# Interface changes in a nanobody designed against a RelE/StbE family toxin

## The starting design

The starting design was a 117-residue nanobody (VHH) modelled against a bacterial mRNA interferase toxin of the RelE/StbE family, part of a type II toxin-antitoxin system.

Target sequence: MQYEFKASFDRRFKKLSSSRQKKVYQAIDSFMKYVDGEAELPHGLGLKNWHGDYWEIRAGLKDRILFEFTDEIVFLFVGNHDEIKNFMKDK

Starting nanobody sequence: QWQLVESGGGLVQAGGSLRLSCTASGFTFDYIYVGWYRQTAGNEREWVAFILSNGNTNYADSVKGRFTISRDNAKNTVYLQMNSLKPEDTAVYYCAATLRGRRRYSWGQGTPVTVSS

Predicted structure:
Amino acid sequence: MQYEFKASFDRRFKKLSSSRQKKVYQAIDSFMKYVDGEAELPHGLGLKNWHGDYWEIRAGLKDRILFEFTDEIVFLFVGNHDEIKNFMKDK
Amino acid sequence: QWQLVESGGGLVQAGGSLRLSCTASGFTFDYIYVGWYRQTAGNEREWVAFILSNGNTNYADSVKGRFTISRDNAKNTVYLQMNSLKPEDTAVYYCAATLRGRRRYSWGQGTPVTVSS
Repeated sequence: MQYEFKASFDRRFKKLSSSRQKKVYQAIDSFMKYVDGEAELPHGLGLKNWHGDYWEIRAGLKDRILFEFTDEIVFLFVGNHDEIKNFMKDK
Repeated sequence: QWQLVESGGGLVQAGGSLRLSCTASGFTFDYIYVGWYRQTAGNEREWVAFILSNGNTNYADSVKGRFTISRDNAKNTVYLQMNSLKPEDTAVYYCAATLRGRRRYSWGQGTPVTVSS
């Protein structure tokens, strides 16, 4: 599987504390291992479909990671539920 | 031309079973992702289940334990076995697939399922 990070994700990620950045990377790593067949999907990731090929996983209590899941996985945004809902209005 | 064709929908009584099929036509079905979705009138399509090329599966909570997604690569077909059907499962069921080198889901035309009480 190929993975990409969009500028919209990077801008939000840079604003997170180091502790939250680490949790975001750990959630992404766990999801990548699941997709690649190397591990089971952890229960705490809260994998959720928005619509079509748009998906979300959780990182800790505060952060959600929005991605597009097609022939590659494209990480689009990190934020809370309302911020993701607003980001999705243009999708 | 690539086409996905759903089949196996119909009318069934509550508690009954149906098996849906999603078959690729026109070329070898080299998928990364195959998902089943369902839609009732006036609502958005709801994700039901998926299977990845590596065999990993996942299910929506509303169908977990009742529905099973599986594949037969020799037949270029992905199945959704639907057991213990409820009236709430009434919908048009769609398959969607991402093939290697394709950036968009390809969608089938849908197969209607009606579960009567």

Residues were numbered sequentially along each chain, not by an antibody scheme. All structures and shifts in binding were computed predictions, and none was checked by experiment.

In CDR2, Phe50 lay against target Tyr34, Leu47 and Trp55, and Leu52 against target Phe69, while Asn54, Asn56 and Thr57 hydrogen bonded to target Tyr34 or Val35. In CDR1, Ile32 met target Asp71, and Tyr33 met target Trp55 and Phe69. Framework Trp47 rested on target Asn49 and Trp55, and framework Tyr37 bonded to the backbone of target Gly52.

In CDR3, Thr98 lay against target Thr70 and Asp71, and Arg103 and Arg104 formed salt bridges with target Glu72 and Glu68, respectively. Binder Tyr105 contacted target Gly52, Asp53 and Thr70 and hydrogen bonded to target Trp55 and the Phe69 backbone.

## The CDR2 edge and CDR3

The first mutant, Asn54Thr with Thr57Trp, ranked about level with the starting design, which remained the template, meaning the best design so far. Thr54 exchanged a hydrogen bond to the target Val35 backbone for packing against target Asp36. Position 57 bonded to target Tyr34 through its own backbone, which may explain why a much larger side chain was tolerated.

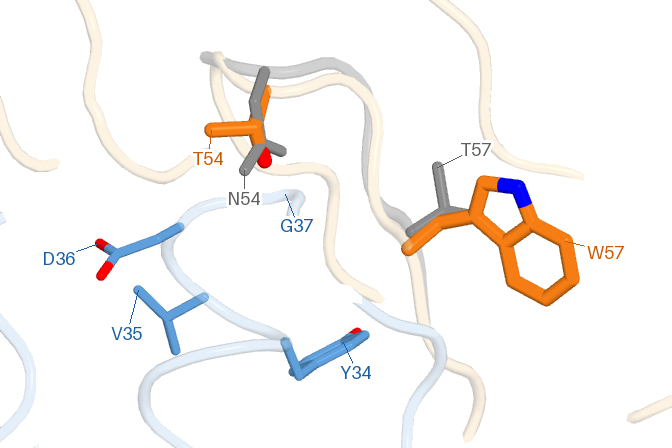
Asn54Thr and Thr57Trp near target Tyr34, Val35 and Asp36, with old side chains in gray, new ones in orange and target residues in blue. Each close-up shows one of several predicted models, with close polar atoms joined by dashes; some don't hold up in repeat predictions, and the text doesn't count them.

Thr98Ser was predicted to bind more tightly and became the template. Threonine had only packed against target Thr70 and Asp71, whereas serine hydrogen bonded to the backbone of both and still lay against Thr70. Binder Tyr105 also gained packing with target Phe69. Removing the methyl branch probably let the hydroxyl approach the target's main chain.

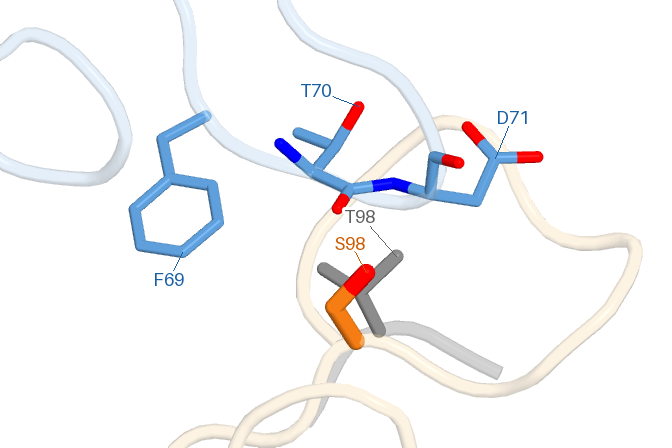
Thr98Ser beside target Phe69, Thr70 and Asp71.

Phe29Leu with Arg102Ser ranked far lower and could not be placed reliably on the target. Phe29 had made no consistent target contact and Arg102 had only grazed target Asp71, so the old contacts did not explain the drop.

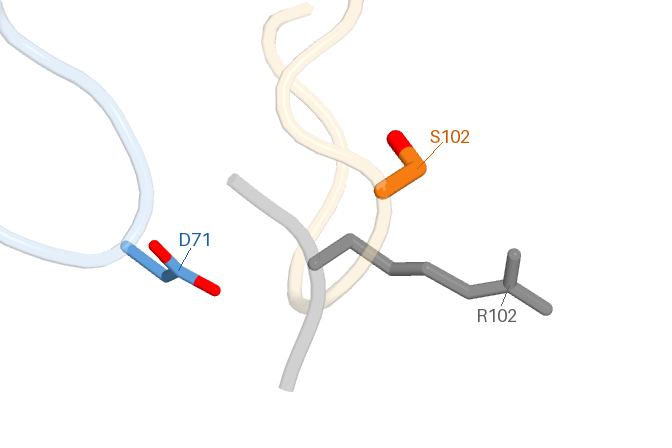
Arg102Ser beside target Asp71.

Gly101His with Arg102Lys was predicted to bind far worse, again without a dependable pose. Both original residues had only brushed target Asp71. Keeping the positive charge at 102 was not enough, and replacing the flexible glycine may have strained the loop, although the changes were not separated.

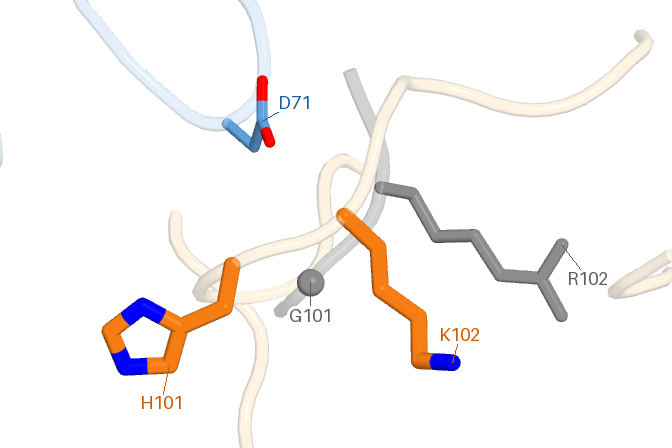
Gly101His and Arg102Lys beside target Asp71.

Combining Ser98Asn with Arg102Gly gave a far lower rank and an uncertain binding mode. The larger asparagine may not have fitted where serine bonded to the target Thr70 and Asp71 backbone, or glycine may have loosened CDR3.

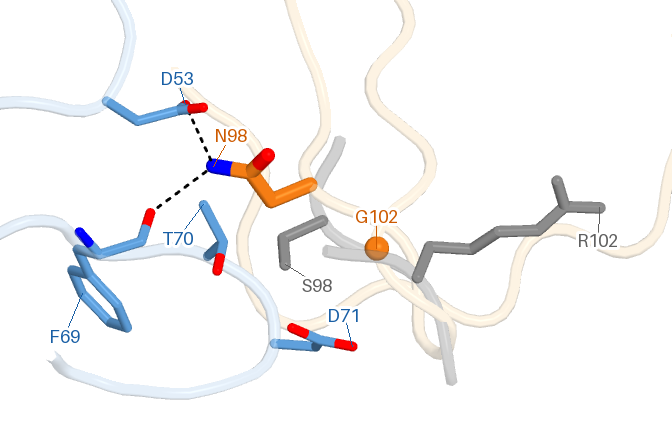
Ser98Asn and Arg102Gly near target Asp53, Phe69, Thr70 and Asp71.

## The hydrophobic face under CDR2

Asn58Leu was predicted to bind more weakly. Asparagine had skimmed target Tyr34, Leu41 and Leu47, and leucine packed against the latter two. CDR1 also gained contacts, but binder Phe50 left target Tyr34, and binder Tyr37 and Ser98 lost their bonds to the target Gly52 and Thr70 backbone. The local hydrophobic gain seemed to come at the expense of the wider fit.

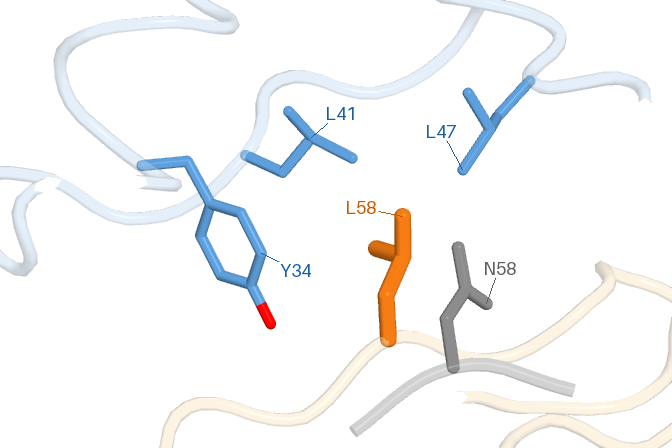
Asn58Leu beside target Tyr34, Leu41 and Leu47.

Leu52Ile ranked far lower, and no trustworthy complex emerged. Leucine had rested on target Phe69. Isoleucine has the same size but branches nearer the backbone, suggesting that this site depended on shape as well as hydrophobicity.

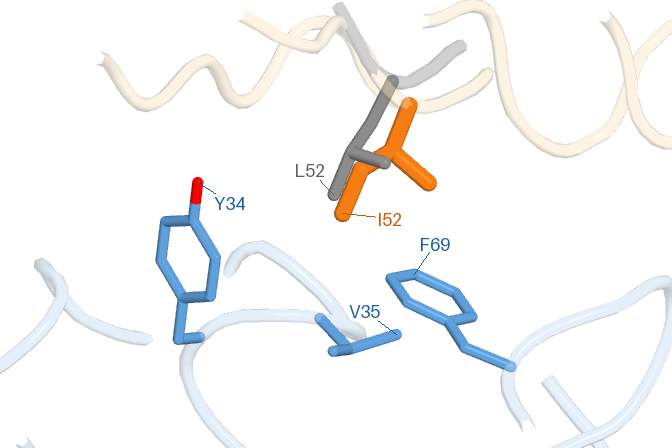
Leu52Ile beside target Tyr34, Val35 and Phe69.

Leu52Tyr with Arg103His was predicted to bind far more weakly and had no reliable pose. It put a bulky ring where leucine had met target Phe69 and removed an arginine that, in this template, formed salt bridges with target Asp71 and Glu72. Either change could have contributed.

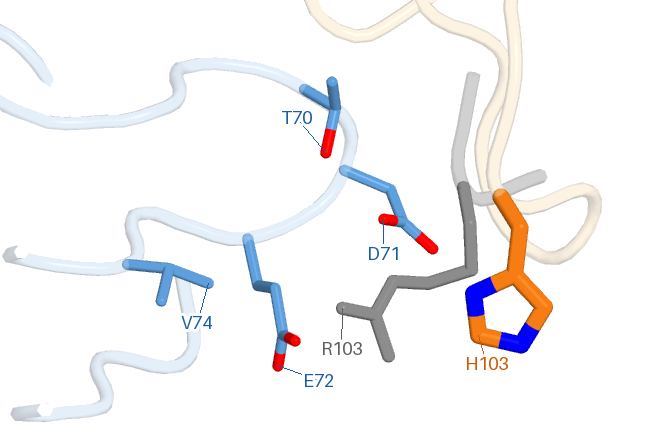
Arg103His near target Thr70, Asp71 and Glu72, with the mutant laid onto the earlier design's pose.

## CDR3 at the acidic loop, and the CDR2 turn

Arg103His alone ranked lower. Arginine's salt bridges and its backbone bond to target Thr70 disappeared, and histidine found no lasting partner. Binder Ser98 and Tyr37 also lost contacts, despite gains in CDR1. In this loop context, the shorter, mostly neutral side chain apparently could not engage the acidic residues.

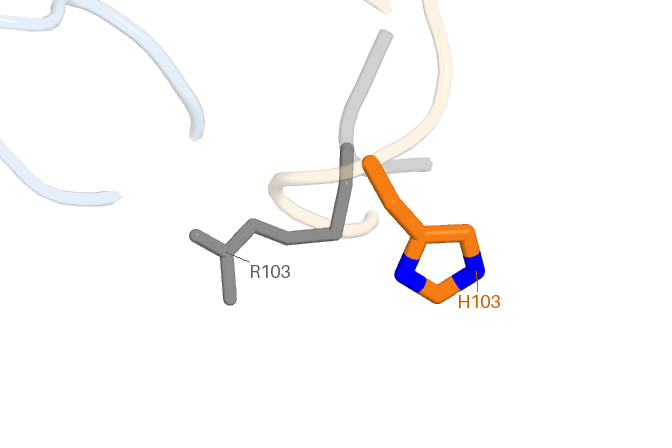
Arg103His, with the old binder laid onto the new pose.

Gly101Glu with Arg102Ser was predicted to bind far worse. Neither new residue kept the light contact with target Asp71, binder Ser98 disengaged from target Thr70, and binder Tyr37 lost its bond to target Gly52. Making CDR3 more negative beside an acidic loop plausibly caused repulsion, though altered loop geometry was also possible.

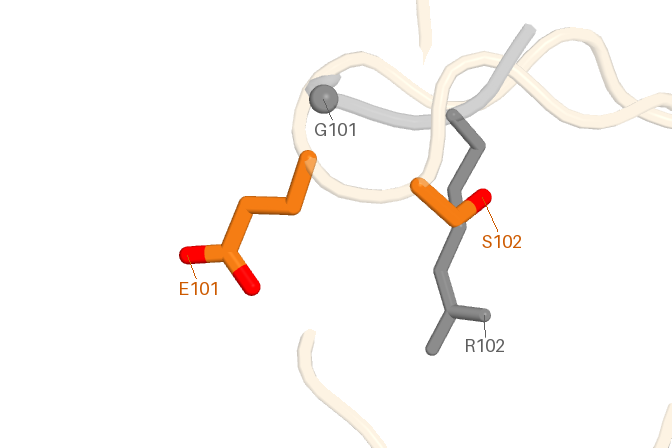
Gly101Glu and Arg102Ser, with the old binder laid onto the new pose.

Asn54Ser with Arg102Asn was predicted to bind better, and both changes joined Ser98 in the template. Serine preserved the bond to the target Val35 backbone, and binder Leu52 gained packing against Val35. Asn102 remained peripheral, brushing target Thr70 and Asp71. The shorter residue at 54 may have let CDR2 settle closer, but neither change could be credited alone.

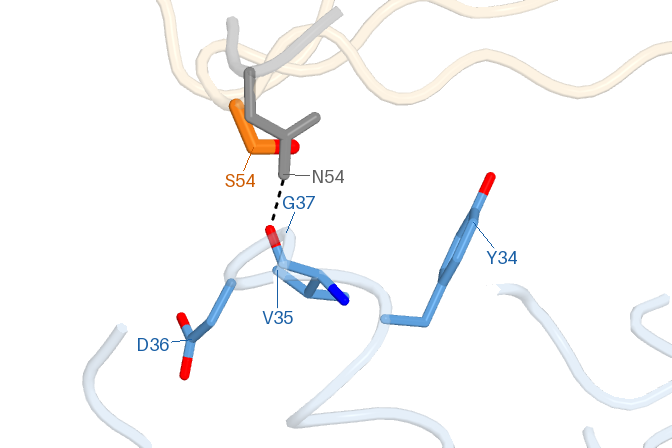
Asn54Ser beside target Tyr34, Val35, Asp36 and Gly37.

Asn102Ser ranked lower than this new template. Both residues made only glancing contact with target Thr70 and Asp71, leaving the difference unexplained by the contacts.

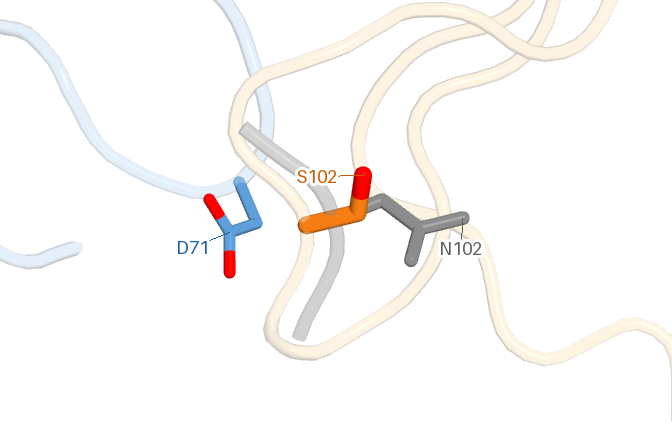
Asn102Ser beside target Asp71.

## Around target Phe69 and Thr70

Ser98Phe was predicted to bind far more weakly, with no credible placement on the target. It removed the hydroxyl from a residue bonded to the target Thr70 backbone, and the ring was probably too large for the space.

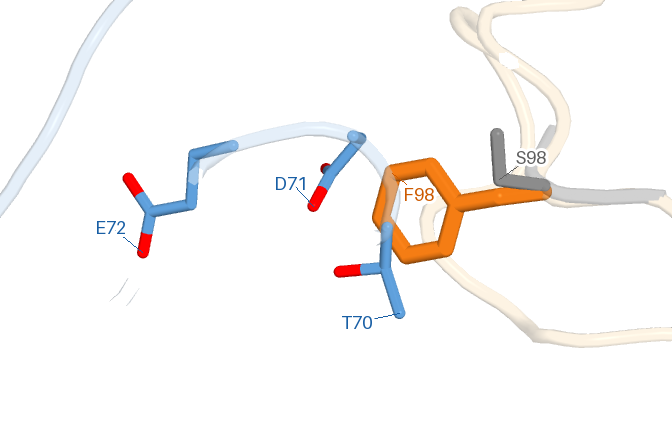
Ser98Phe near target Thr70, Asp71 and Glu72, with the mutant laid onto the earlier design's pose.

Leu52Ile with Asn58Gln ranked far lower. Ile52 retained contact with target Val35 and Phe69 but lost Tyr34, while Gln58 reached target Leu41. Binder Phe50 gained contact with target Phe69 as binder Tyr105 lost it, and Ser98 lost its bond to target Thr70. The result agreed with that of Leu52Ile alone, and glutamine did not rescue it.

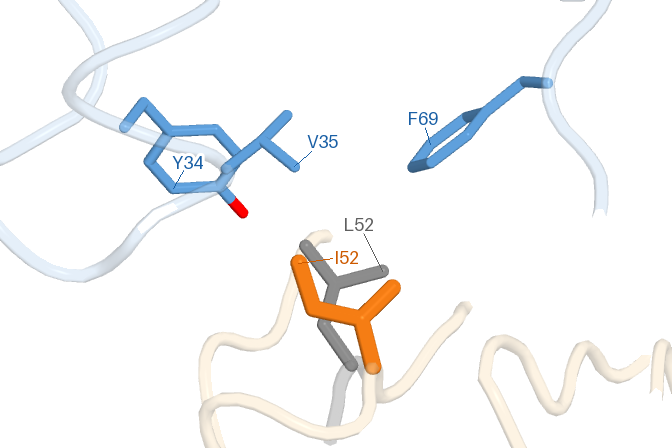
Leu52Ile near target Tyr34, Val35 and Phe69.

Tyr33Met with Ser98Leu was predicted to bind far worse. Methionine only grazed target Trp55, where tyrosine had packed against both Trp55 and Phe69. Leu98 lay against target Phe69 and Thr70 without serine's hydrogen bond. CDR2 gained contacts, but binder Tyr37 and Tyr105 both left target Gly52, consistent with bulk at 98 displacing that side of the interface.

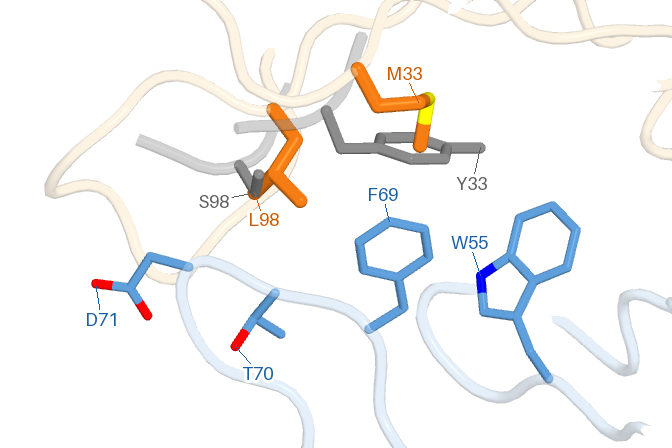
Tyr33Met and Ser98Leu near target Trp55, Phe69, Thr70 and Asp71.

Tyr33Phe with the reversion Ser54Asn left predicted binding about the same and was not adopted. Phe33 kept target Phe69 but lost Trp55, while Asn54 bonded to the target Tyr34 and Val35 backbone and lay against target Gly37. These and other CDR2 gains may have offset losses that included the bond from binder Tyr37 to target Gly52.

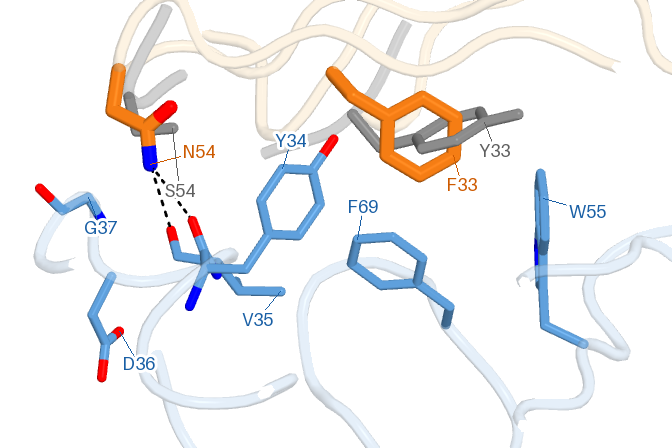
Tyr33Phe and Ser54Asn near target Tyr34, Val35, Gly37, Trp55 and Phe69.

## CDR1 and the CDR3 tip

The binder change Val34Met ranked about the same, so the template stood. Neither side chain made sustained contact with the target. Binder Tyr37 gained a hydrogen bond to target Asn49 and packing against target Gly52, without evident benefit.

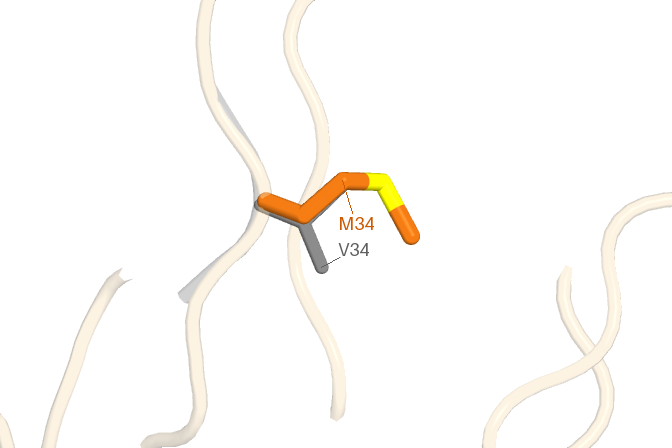
Val34Met in the binder.

Asn102Gln with Arg103His was predicted to bind more tightly and became the template. Arginine's salt bridges to target Asp71 and Glu72 gave way to a histidine that packed against Asp71 and hydrogen bonded to it through both backbone and side chain. Gln102 only brushed that aspartate. Binder Tyr37 gained packing with target Gly52, while Ser98 lost its bond to target Thr70. Because Arg103His had ranked lower in the template carrying Arg102 and Asn54, its effect appeared to depend on context, most plausibly the neighbour at 102.

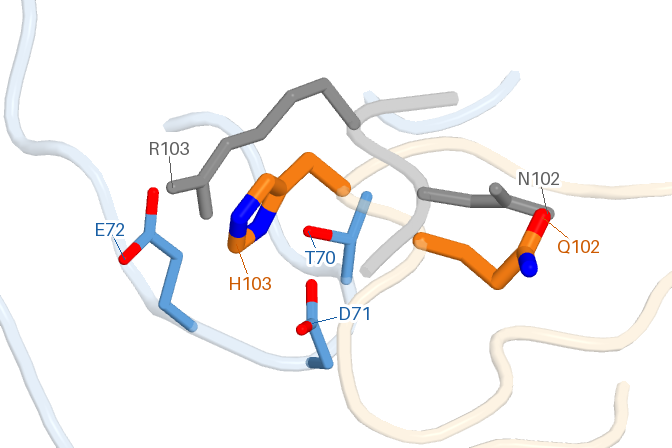
Asn102Gln and Arg103His beside target Thr70, Asp71 and Glu72.

Tyr33Met with His103Arg was predicted to bind about as well as the template and was not carried forward. Met33 gave up the packing against target Trp55 and Phe69, and Arg103 traded the target Asp71 contacts for a salt bridge to Glu72. Binder Ser54 lost its bond to target Val35, but Leu52 regained target Tyr34 and Ser98 its bond to target Thr70, which may have compensated. The tolerance of Met33 here pointed to Leu98 as the likelier liability in their earlier pairing.

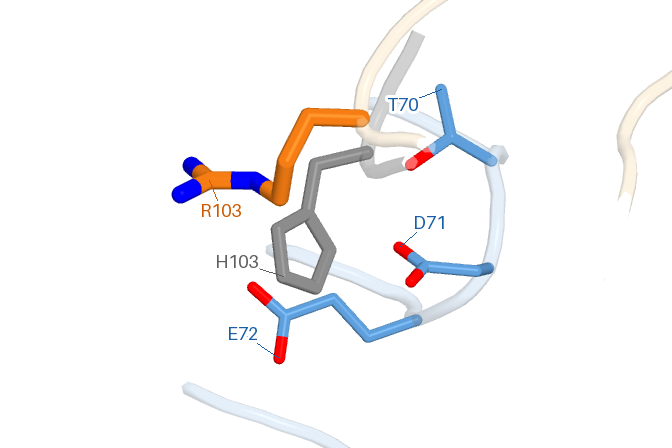
His103Arg beside target Thr70, Asp71 and Glu72.

## The whole interface

The best design overall carried Asn54Ser, Thr98Ser, Arg102Gln and Arg103His. It ranked far higher than the starting design, and its interface was predicted with confidence.

Final nanobody sequence: QWQLVESGGGLVQAGGSLRLSCTASGFTFDYIYVGWYRQTAGNEREWVAFILSSGNTNYADSVKGRFTISRDNAKNTVYLQMNSLKPEDTAVYYCAASLRGQHRYSWGQGTPVTVSS

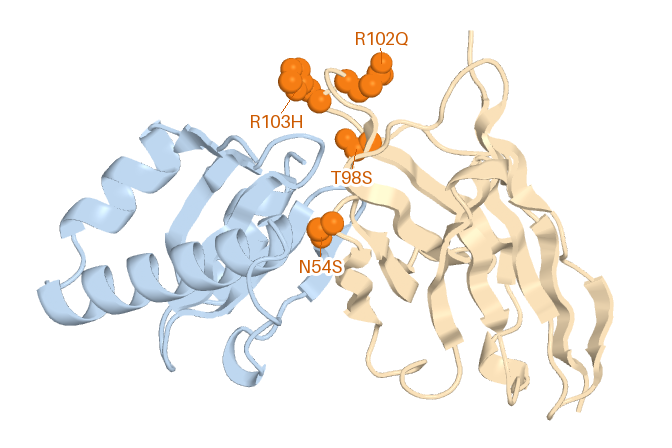
The final complex, with the target in pale blue, the binder in pale orange and side chains that differ from the start as orange spheres.

The predictions favored a binder that covered target Tyr34, Leu47, Trp55 and Phe69 with aromatic and aliphatic side chains. Binder Trp47, Phe50 and Tyr105 carried much of this surface, flanked by hydrogen bonds from Tyr37 and Asn56, although none of these was varied. Leucine was preferred at 52, whereas Tyr33 appeared replaceable. At the CDR2 edge, a small polar residue at 54 suited the target Val35 backbone, and asparagine at 58 outranked leucine.

Along the target loop from Thr70 to Glu72, the predictions favored a small, unbranched serine at 98, glycine retained at 101 and an amide side chain at 102. Position 103 suited a partner for the acidic residues, either arginine or, alongside Gln102, histidine. They disfavored bulk at 98, isoleucine at 52, serine at 102 and, on the evidence of a paired change only, added negative charge at the CDR3 tip.